Designing a minibinder for an HxlR-family regulator

The target is an HxlR-family transcriptional regulator from Actinomycetes, possibly just one domain of the full protein. Its site spans helices, strands and loops, and presents a mix of charged, polar and nonpolar side chains.

Target sequence: MIRVSTKRYGQFCGLARALDLVGDRWSLLIVRELLVGPARYSDLRAGLPGIATNLLARRLRELEGHGILERQLSHDAVVYALTDFGHGLREPVEALVRWSTPLMAAGRGDDTFHTSWLLVALRALLGRPAAGGPACVEIEVDGDVITIHAATDELSVTLGPSGAAQARLASDAATVLGLAAGPVRVADAIRTARHFEGAPEALETIFGRA

Starting binder, a helical protein of 77 residues: SRERIRRLRRRVRSLQQELEASLRRRGYHHDLAHASEFSEEQLSAVQAHMTSDEVDEFTLMMYFREALEAAEAAAAQ

The predicted pose of the binder on its target:
């Protein structure tokens, strides 16, 4: 029998109660991966480089026991998916991304990168467009293509190309994060890009400041 | 029901046999009949040799094994 273990602070405090559930090194990063969508165990492992296999399995059981995620059958495979309660962690995770974004100014250095991390960060940083739109652009980073689609009251960030893209920018993760966070201007991103095509106005709609 | 238990047992055995055969073809010999009782060290050792497809199939096997155990417990009450 595999036992589920949970640390407890014993404090009547909403923050302490949250940390009782997700205050370890990996739980919020597991949530980060599942915010992209349901995932197989192997997909989660790929998006969490450095996690030990037995630790990932234990954390998944603990999060399931807390009602944050569940296993589902999909096309003859088990996938892990956030529950309604687990989806409530989207805003706290995105708030942490926004809070920590100034730390990204030091650059990537020797850090690893995975495209799923950028999907979450872009949604957190771009939010909803203030005005203008619609606009659709493709961003290529490390050989992966991400589509950002902005409409009046919604924004989506998804993996893969789109037939509706008005522009495509091939650049590095740091530049794309700088565009979303604000320090990098569209014109400078185009100038330094590996490749750019299409309408710069679409990038301005998505990344520009009102 | 007893029909559901029979189906779950058959599914678990089939997945176990397929996974053991896949590992064996690559030179790894693991008896997975008692995998629900593995320590963290045993689980880590077994999964270290698994491909991505094998680890996902292992996850599927364990999912149905848990369902089987729950069904057996309910029938015993």
């Amino acid at each position: 029998m595999i036992r589920v273990s949970t640390k407890r602070y014993g404090q009547f405090c909403g923050l302490a109660r949250a940390l009782d559930l997700v205050g370890d090194r990996w739980s919020l990063l597991i949530v980060r991966e599942l915010l992209v969508g349901p995932a197989r165990y192997s997909d989660l492992r790929a998006g969490l480089p450095g996690i030990a296999t037995n630790l990932l399995a234990r954390r998944l059981r603990e999060l399931e026991g807390h009602g944050i995620l569940e296993r589902q059958l999909s096309h003859d495979a088990v996938v892990y998916a956030l529950t309604d309660f687990g989806h409530g962690l989207r805003e706290p995770v995105e708030a942490l991304v926004r809070w920590s974004t100034p730390l990204m100014a030091a650059g990537r250095g020797d850090d690893t990168f995975h495209t799923s991390w950028l999907l979450v960060a872009l949604r957190a940083l771009l939010g909803r467009p203030a005005a203008g739109g619609p606009a659709c652009v493709e961003i290529e980073v490390d050989g992966d293509v991400i589509t950002i689609h902005a409409a009046t009251d919604e924004l989506s960030v998804t993996l893969g190309p789109s037939g509706a893209a008005q522009a495509r920018l091939a650049s590095d993760a740091a530049t794309v994060l700088g565009l979303a966070a604000g320090p990098v201007r569209v014109a400078d991103a185009i100038r330094t890009a590996r490749h750019f095509e299409g309408a710069p106005e679409a990038l301005e709609t998505i990344f520009g400041r009102a | 029901s007893r029909e559901r238990i029979r189906r779950l047992r058959r599914r678990v055995r089939s997945l176990q046999q397929e996974l053991e055969a896949s590992l064996r073809r690559r030179g790894y010999h693991h008896d997975l009949a008692h995998a629900s009782e593995f320590s963290e060290e045993q689980l880590s050792a077994v999964q270290a040799h698994m491909t991505s497809d094998e680890v996902d199939e292992f996850t599927l096997m364990m999912y149905f094994r848990e369902a089987l155990e729950a069904a057996e417990a309910a029938a015993a009450q």

All structures and effects on binding here come from computer prediction, not measurement. Mutations are always in the binder. Each candidate is made from, and compared with, the baseline, meaning the best design so far.

1. Q: Will the target be bound less tightly after M50A+F64W? A: Yes, far less tightly, by prediction. In the baseline, the binder's loop residue Met50 grazes target Arg45, and Phe64 in helix 3 rests against target Leu73. The candidate cannot be placed reliably. Shrinking one nonpolar side chain while enlarging another may spoil the fit, but their effects cannot be separated.

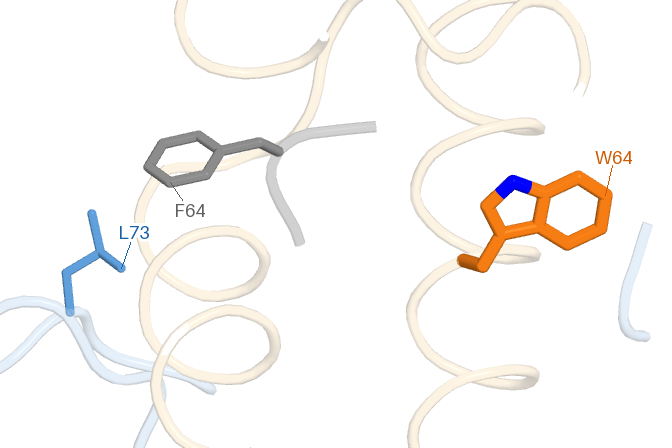
F64W near target Leu73, overlaid on the baseline pose, with the old side chain gray, the new one orange and target residues blue. In every panel, a dashed line is a polar contact in that particular model; the text follows the consensus of the predictions, so the two can differ.

2. Q: Would S52L+D56Y hurt how this binder sticks to the target? A: Yes, it is predicted to hurt badly. Both sit in helix 3, where Ser52 brushes target Ser42. Binder Asp56 forms a salt bridge with target Arg40 and hydrogen bonds to the backbone and side chain of target Ser42. No dependable complex emerges, plausibly because bulky, uncharged replacements cannot reproduce this compact polar network.

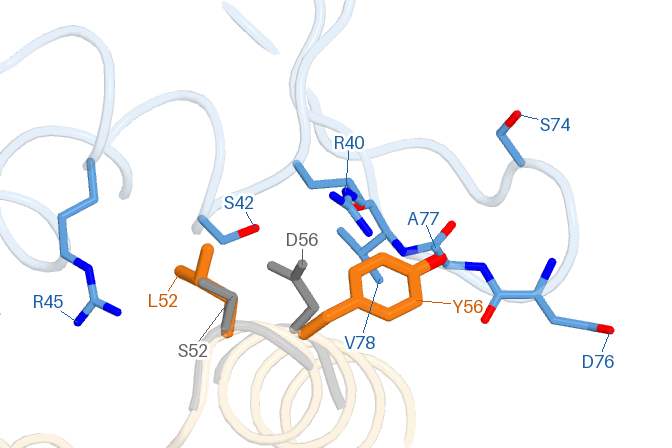
S52L+D56Y overlaid on the baseline pose, near target Arg40, Ser42 and Arg45.

3. Q: Is binding gained or reduced with E40R+E66D? A: Gained, in the model. Position 40 in helix 2 gives up its salt bridge to target Arg58 and its contact with target Asn54, while the shorter Asp66 in helix 3 keeps the bridge to target Arg71. The pose shifts: binder Ser44 now hydrogen-bonds to target Asn54, and binder Leu43 meets target Arg61. Binder Gln47 leaves target Thr53, Val55 leaves target Ser42, and Asp56 loses its bridge. The new seating may outweigh these losses. Both mutations carry forward.

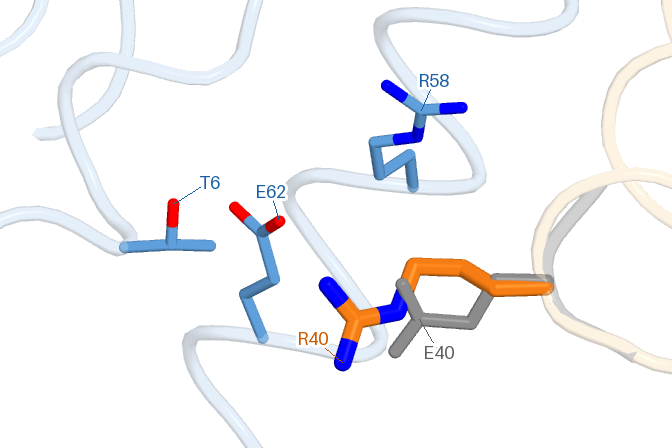
E40R near target Arg58 and Glu62, with the old binder overlaid on the new pose.

4. Q: Would T59N+Y63W help or hurt the interaction with the target? A: It is expected to help. In helix 3, Asn59 keeps threonine's contact with target Val78 and adds a hydrogen bond to target Tyr80. Where Tyr63 covered target Leu73 and Val78, tryptophan also reaches Arg71 and Gln72, suggesting that a broader ring suits this strand surface. Binder Leu60 slips off target Val78, but the binder's Met50 backbone gains a hydrogen bond to target Thr53, and its Asp56 bridge returns. Both mutations join the baseline.

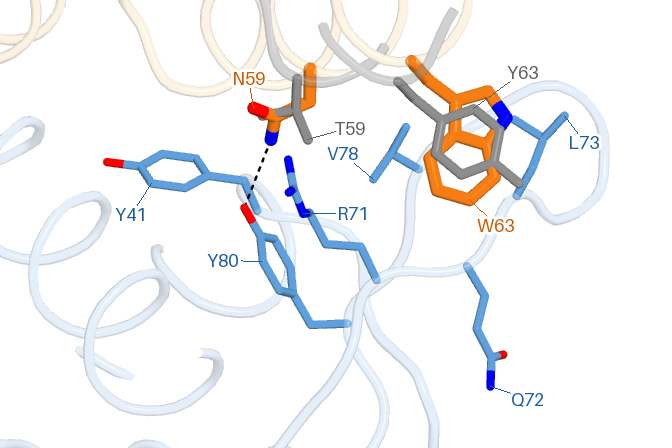
T59N+Y63W with target Arg71, Gln72, Leu73, Val78 and Tyr80.

5. Q: True or false: A48R+D53K would cost the binder some of its binding to the target. A: True, with a large predicted loss. Ala48 in helix 2 sits against target Asn54, which arginine only skims. Position 53 in helix 3 remains marginal to target Ser42. Binder Gln47 loses its contact with target Asn54, and binder Met50 its backbone bond. Crowding, or added positive charge near an arginine-rich site, could be responsible.

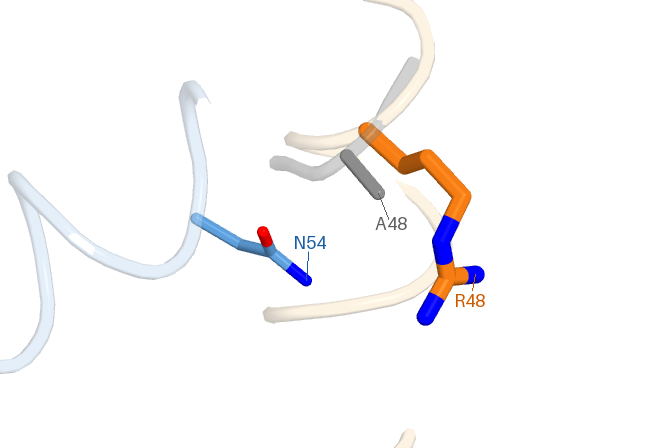
A48R beside target Asn54.

6. Q: Will the target be bound less tightly after N59F+L60Y? A: Yes, the modelled grip is far weaker. In helix 3, Asn59 touches target Val78 and hydrogen-bonds to target Tyr80, while Leu60 lies against target Asp76. The candidate's placement is uncertain. Phenylalanine cannot make that hydrogen bond, and adjacent aromatic rings may be too bulky here.

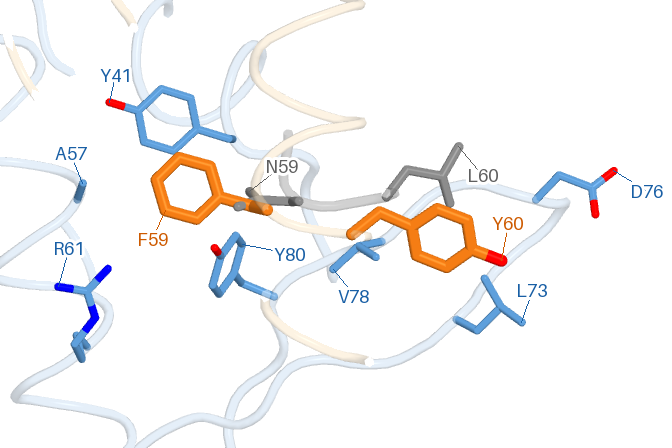
N59F+L60Y with target Asp76, Val78 and Tyr80.

7. Q: Would A48S+V55M hurt how this binder sticks to the target? A: No, it should help, the model suggests. Ser48 in helix 2 stays against target Asn54, as alanine did. In helix 3, Met55 keeps valine's contact with target Tyr41 and extends to Thr53. Binder Ser44 loses its backbone hydrogen bond to target Asn54. Methionine's longer, flexible chain may fill the space better, though neither mutation is tested alone. Both carry forward.

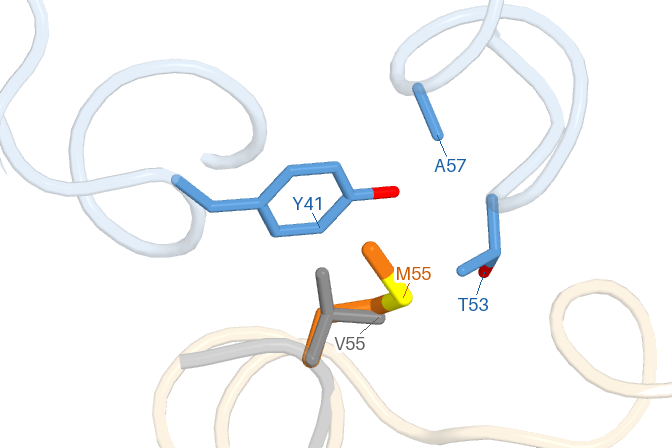
V55M with target Tyr41, Thr53 and Ala57.

8. Q: Is binding gained or reduced with L43V+S52T? A: Reduced, as computed. Shortening Leu43 in helix 2 removes its light contact with target Arg61. In helix 3, Thr52 still touches target Tyr41, Ser42 and Arg45, but lacks serine's hydrogen bond to Arg45. The extra methyl group may turn the hydroxyl away.

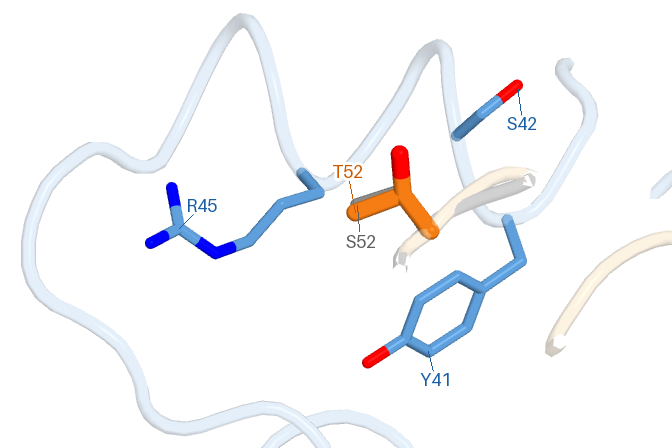
S52T with target Tyr41, Ser42 and Arg45.

9. Q: Would Q47M+L60K help or hurt the interaction with the target? A: Hurt, and the predicted drop is large. Position 47 in helix 2 moves from target Asn54 to Ala57. In helix 3, Lys60 gives up leucine's contact with target Ala77, but forms a salt bridge with target Asp76 and a hydrogen bond to its backbone. Binder Ser48 leaves target Asn54, and binder Met50 loses its backbone bond. The new charge pair apparently cannot make up for these losses.

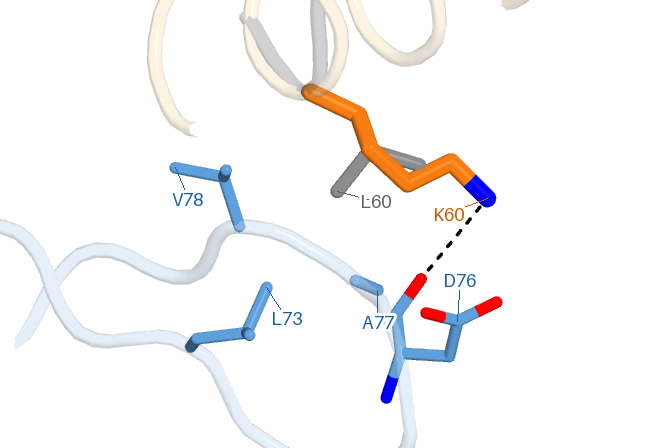
L60K with target Asp76, Ala77 and Val78.

10. Q: True or false: R11H+L43F would cost the binder some of its binding to the target. A: True, predicted binding falls. Position 11 in helix 1 makes no lasting target contact before or after. Phe43 in helix 2 only brushes target Arg61, much like leucine. Binder Ser52 loses touch with target Tyr41, but the contacts offer little further explanation.

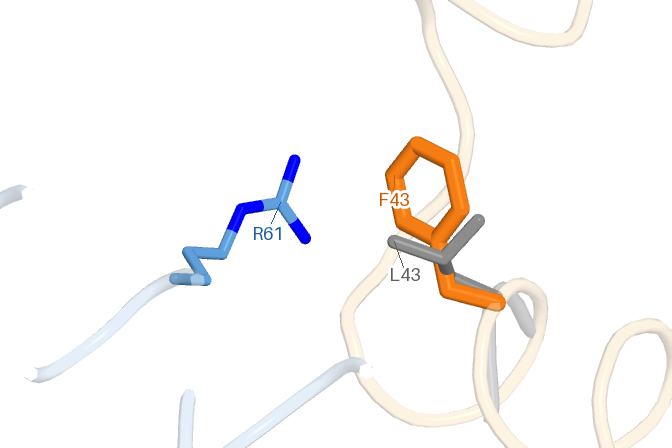
L43F beside target Arg61.

11. Q: Will the target be bound less tightly after S48G+D56N? A: Yes, much less tightly in the model. Gly48 in helix 2 keeps only a faint contact with target Asn54. In helix 3, Asn56 preserves aspartate's hydrogen bonds to target Tyr41 and Ser42, but fits less closely against Ser42 and loses the salt bridge to target Arg40. The missing charge may matter, as may glycine's tendency to loosen helices.

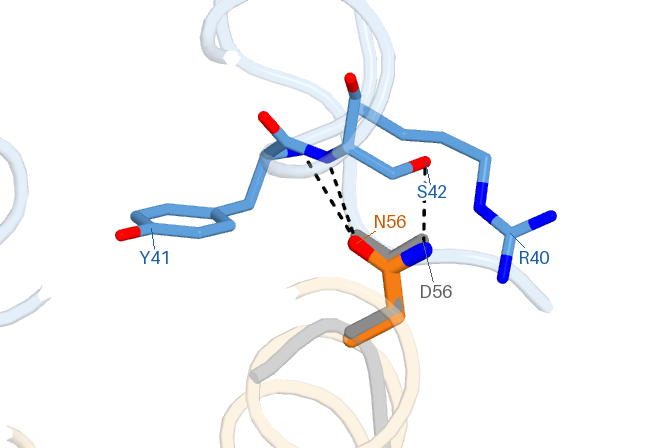
D56N with target Arg40, Tyr41 and Ser42.

12. Q: Would Q47V+D53N hurt how this binder sticks to the target? A: Yes, it is expected to hurt severely. Gln47 in helix 2 rests on target Asn54, and Asp53 in helix 3 only grazes target Ser42. The candidate finds no convincing position. These modest contacts hardly explain the result, though valine suits helices poorly and asparagine removes a negative charge.

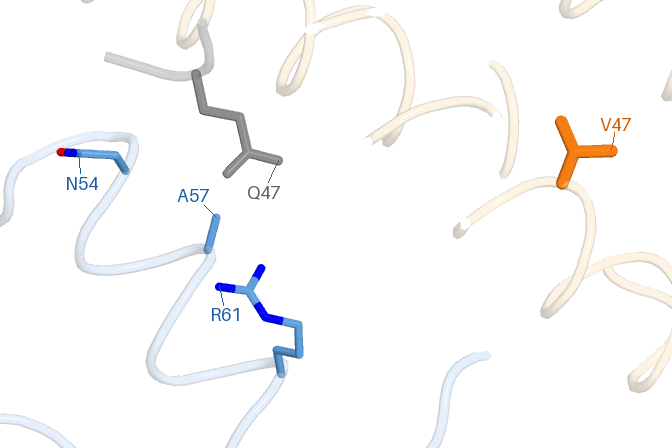
Q47V overlaid on the baseline pose, near target Asn54, Ala57 and Arg61.

13. Q: Is binding gained or reduced with Q47V+L60G? A: Sharply reduced, by prediction. Here Val47 in helix 2 keeps the contact with target Asn54. Gly60 in helix 3 abandons target Asp76 and Ala77 and merely skims Val78. Binder Leu43 settles against target Arg61, but binder Met50 loses its backbone bond. Removing leucine probably leaves a gap, although Q47V may also contribute.

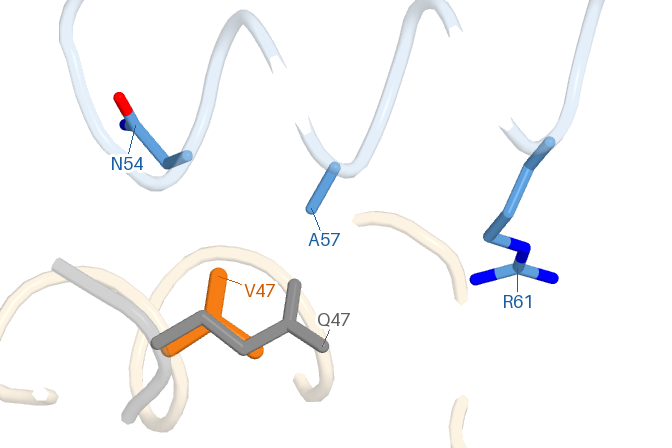
Q47V with target Asn54, Ala57 and Arg61.

14. Q: Would M50S+W63L help or hurt the interaction with the target? A: Hurt, and greatly, in the computation. The binder's loop residue Met50 bonds to target Thr53 through its backbone, while Trp63 in helix 3 spans target Arg71, Gln72, Leu73 and Val78. No trustworthy arrangement results. Leucine likely covers too little of the strands, and serine may reshape the loop.

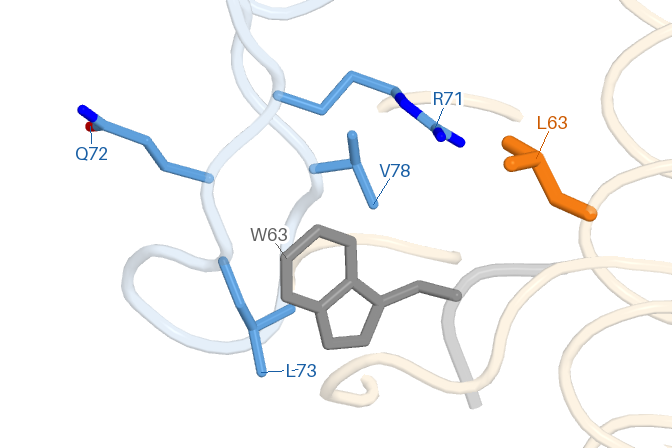
W63L overlaid on the baseline pose, near target Arg71, Gln72, Leu73 and Val78.

15. Q: True or false: M50R+D56W would cost the binder some of its binding to the target. A: True, the predicted cost is heavy. The mutations replace the loop methionine by target Thr53 and the helix 3 aspartate that engages target Arg40, Tyr41 and Ser42. The model cannot seat this candidate with confidence. Tryptophan seems ill suited to that tight polar spot, and arginine may disturb the loop.

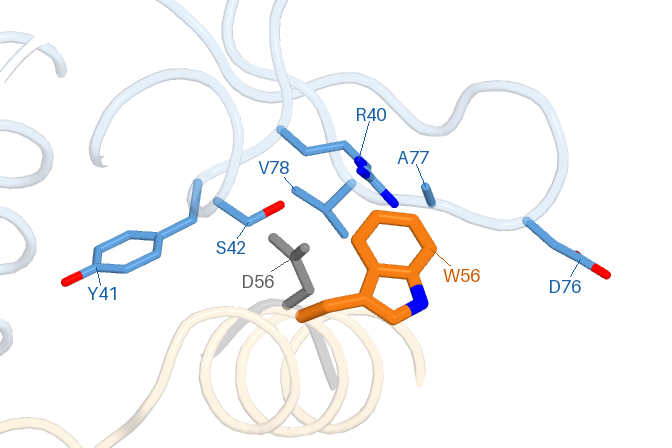
D56W overlaid on the baseline pose, near target Arg40, Tyr41 and Ser42.

The best design overall is candidate 7, carrying E40R+A48S+V55M+T59N+Y63W+E66D. Its interface is modelled with confidence, and its predicted binding is far better than the starting binder's.

Final sequence: SRERIRRLRRRVRSLQQELEASLRRRGYHHDLAHASEFSREQLSAVQSHMTSDEMDEFNLMMWFRDALEAAEAAAAQ

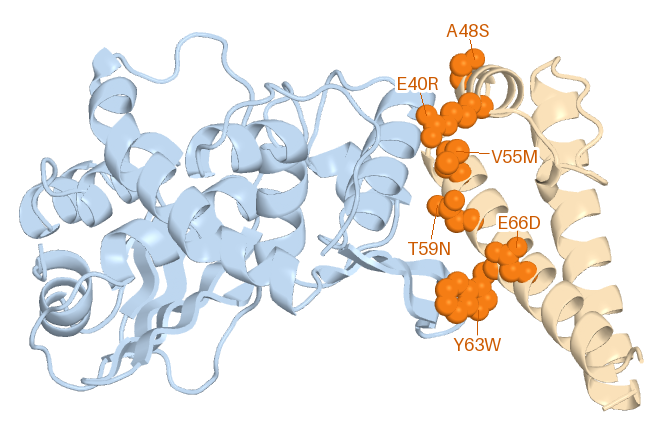
The final complex, with the target pale blue, the binder pale orange and side chains that differ from the start as orange spheres.

What does this target want? Because mutations come in pairs, preferences at single positions are inferences. The predictions favor an interface carried mainly by binder helix 3. Facing the target's Arg40 to Arg45 stretch, they favor a small hydroxyl at binder position 52 and aspartate at 56, with methionine at 55 reaching target Tyr41 and Thr53. Facing the target's strands and nearby loop, they favor a hydrogen-bonding asparagine at 59, leucine at 60, a broad tryptophan at 63 and phenylalanine at 64.

Binder helix 2 supports this with Ser44, Gln47 and a small residue, serine, at 48, all around target Asn54. The binder's Met50 backbone bond to target Thr53 also looks worth keeping, since its loss repeatedly accompanies large predicted drops.

The predictions disfavor bulky or neutral replacements at binder position 56, aromatic crowding at 59 and 60, a smaller side chain at 63, glycine at 48 or 60, and positive charge at 48 and 53. Above all, they favor a close overall fit over a new salt bridge gained at the expense of surrounding contacts.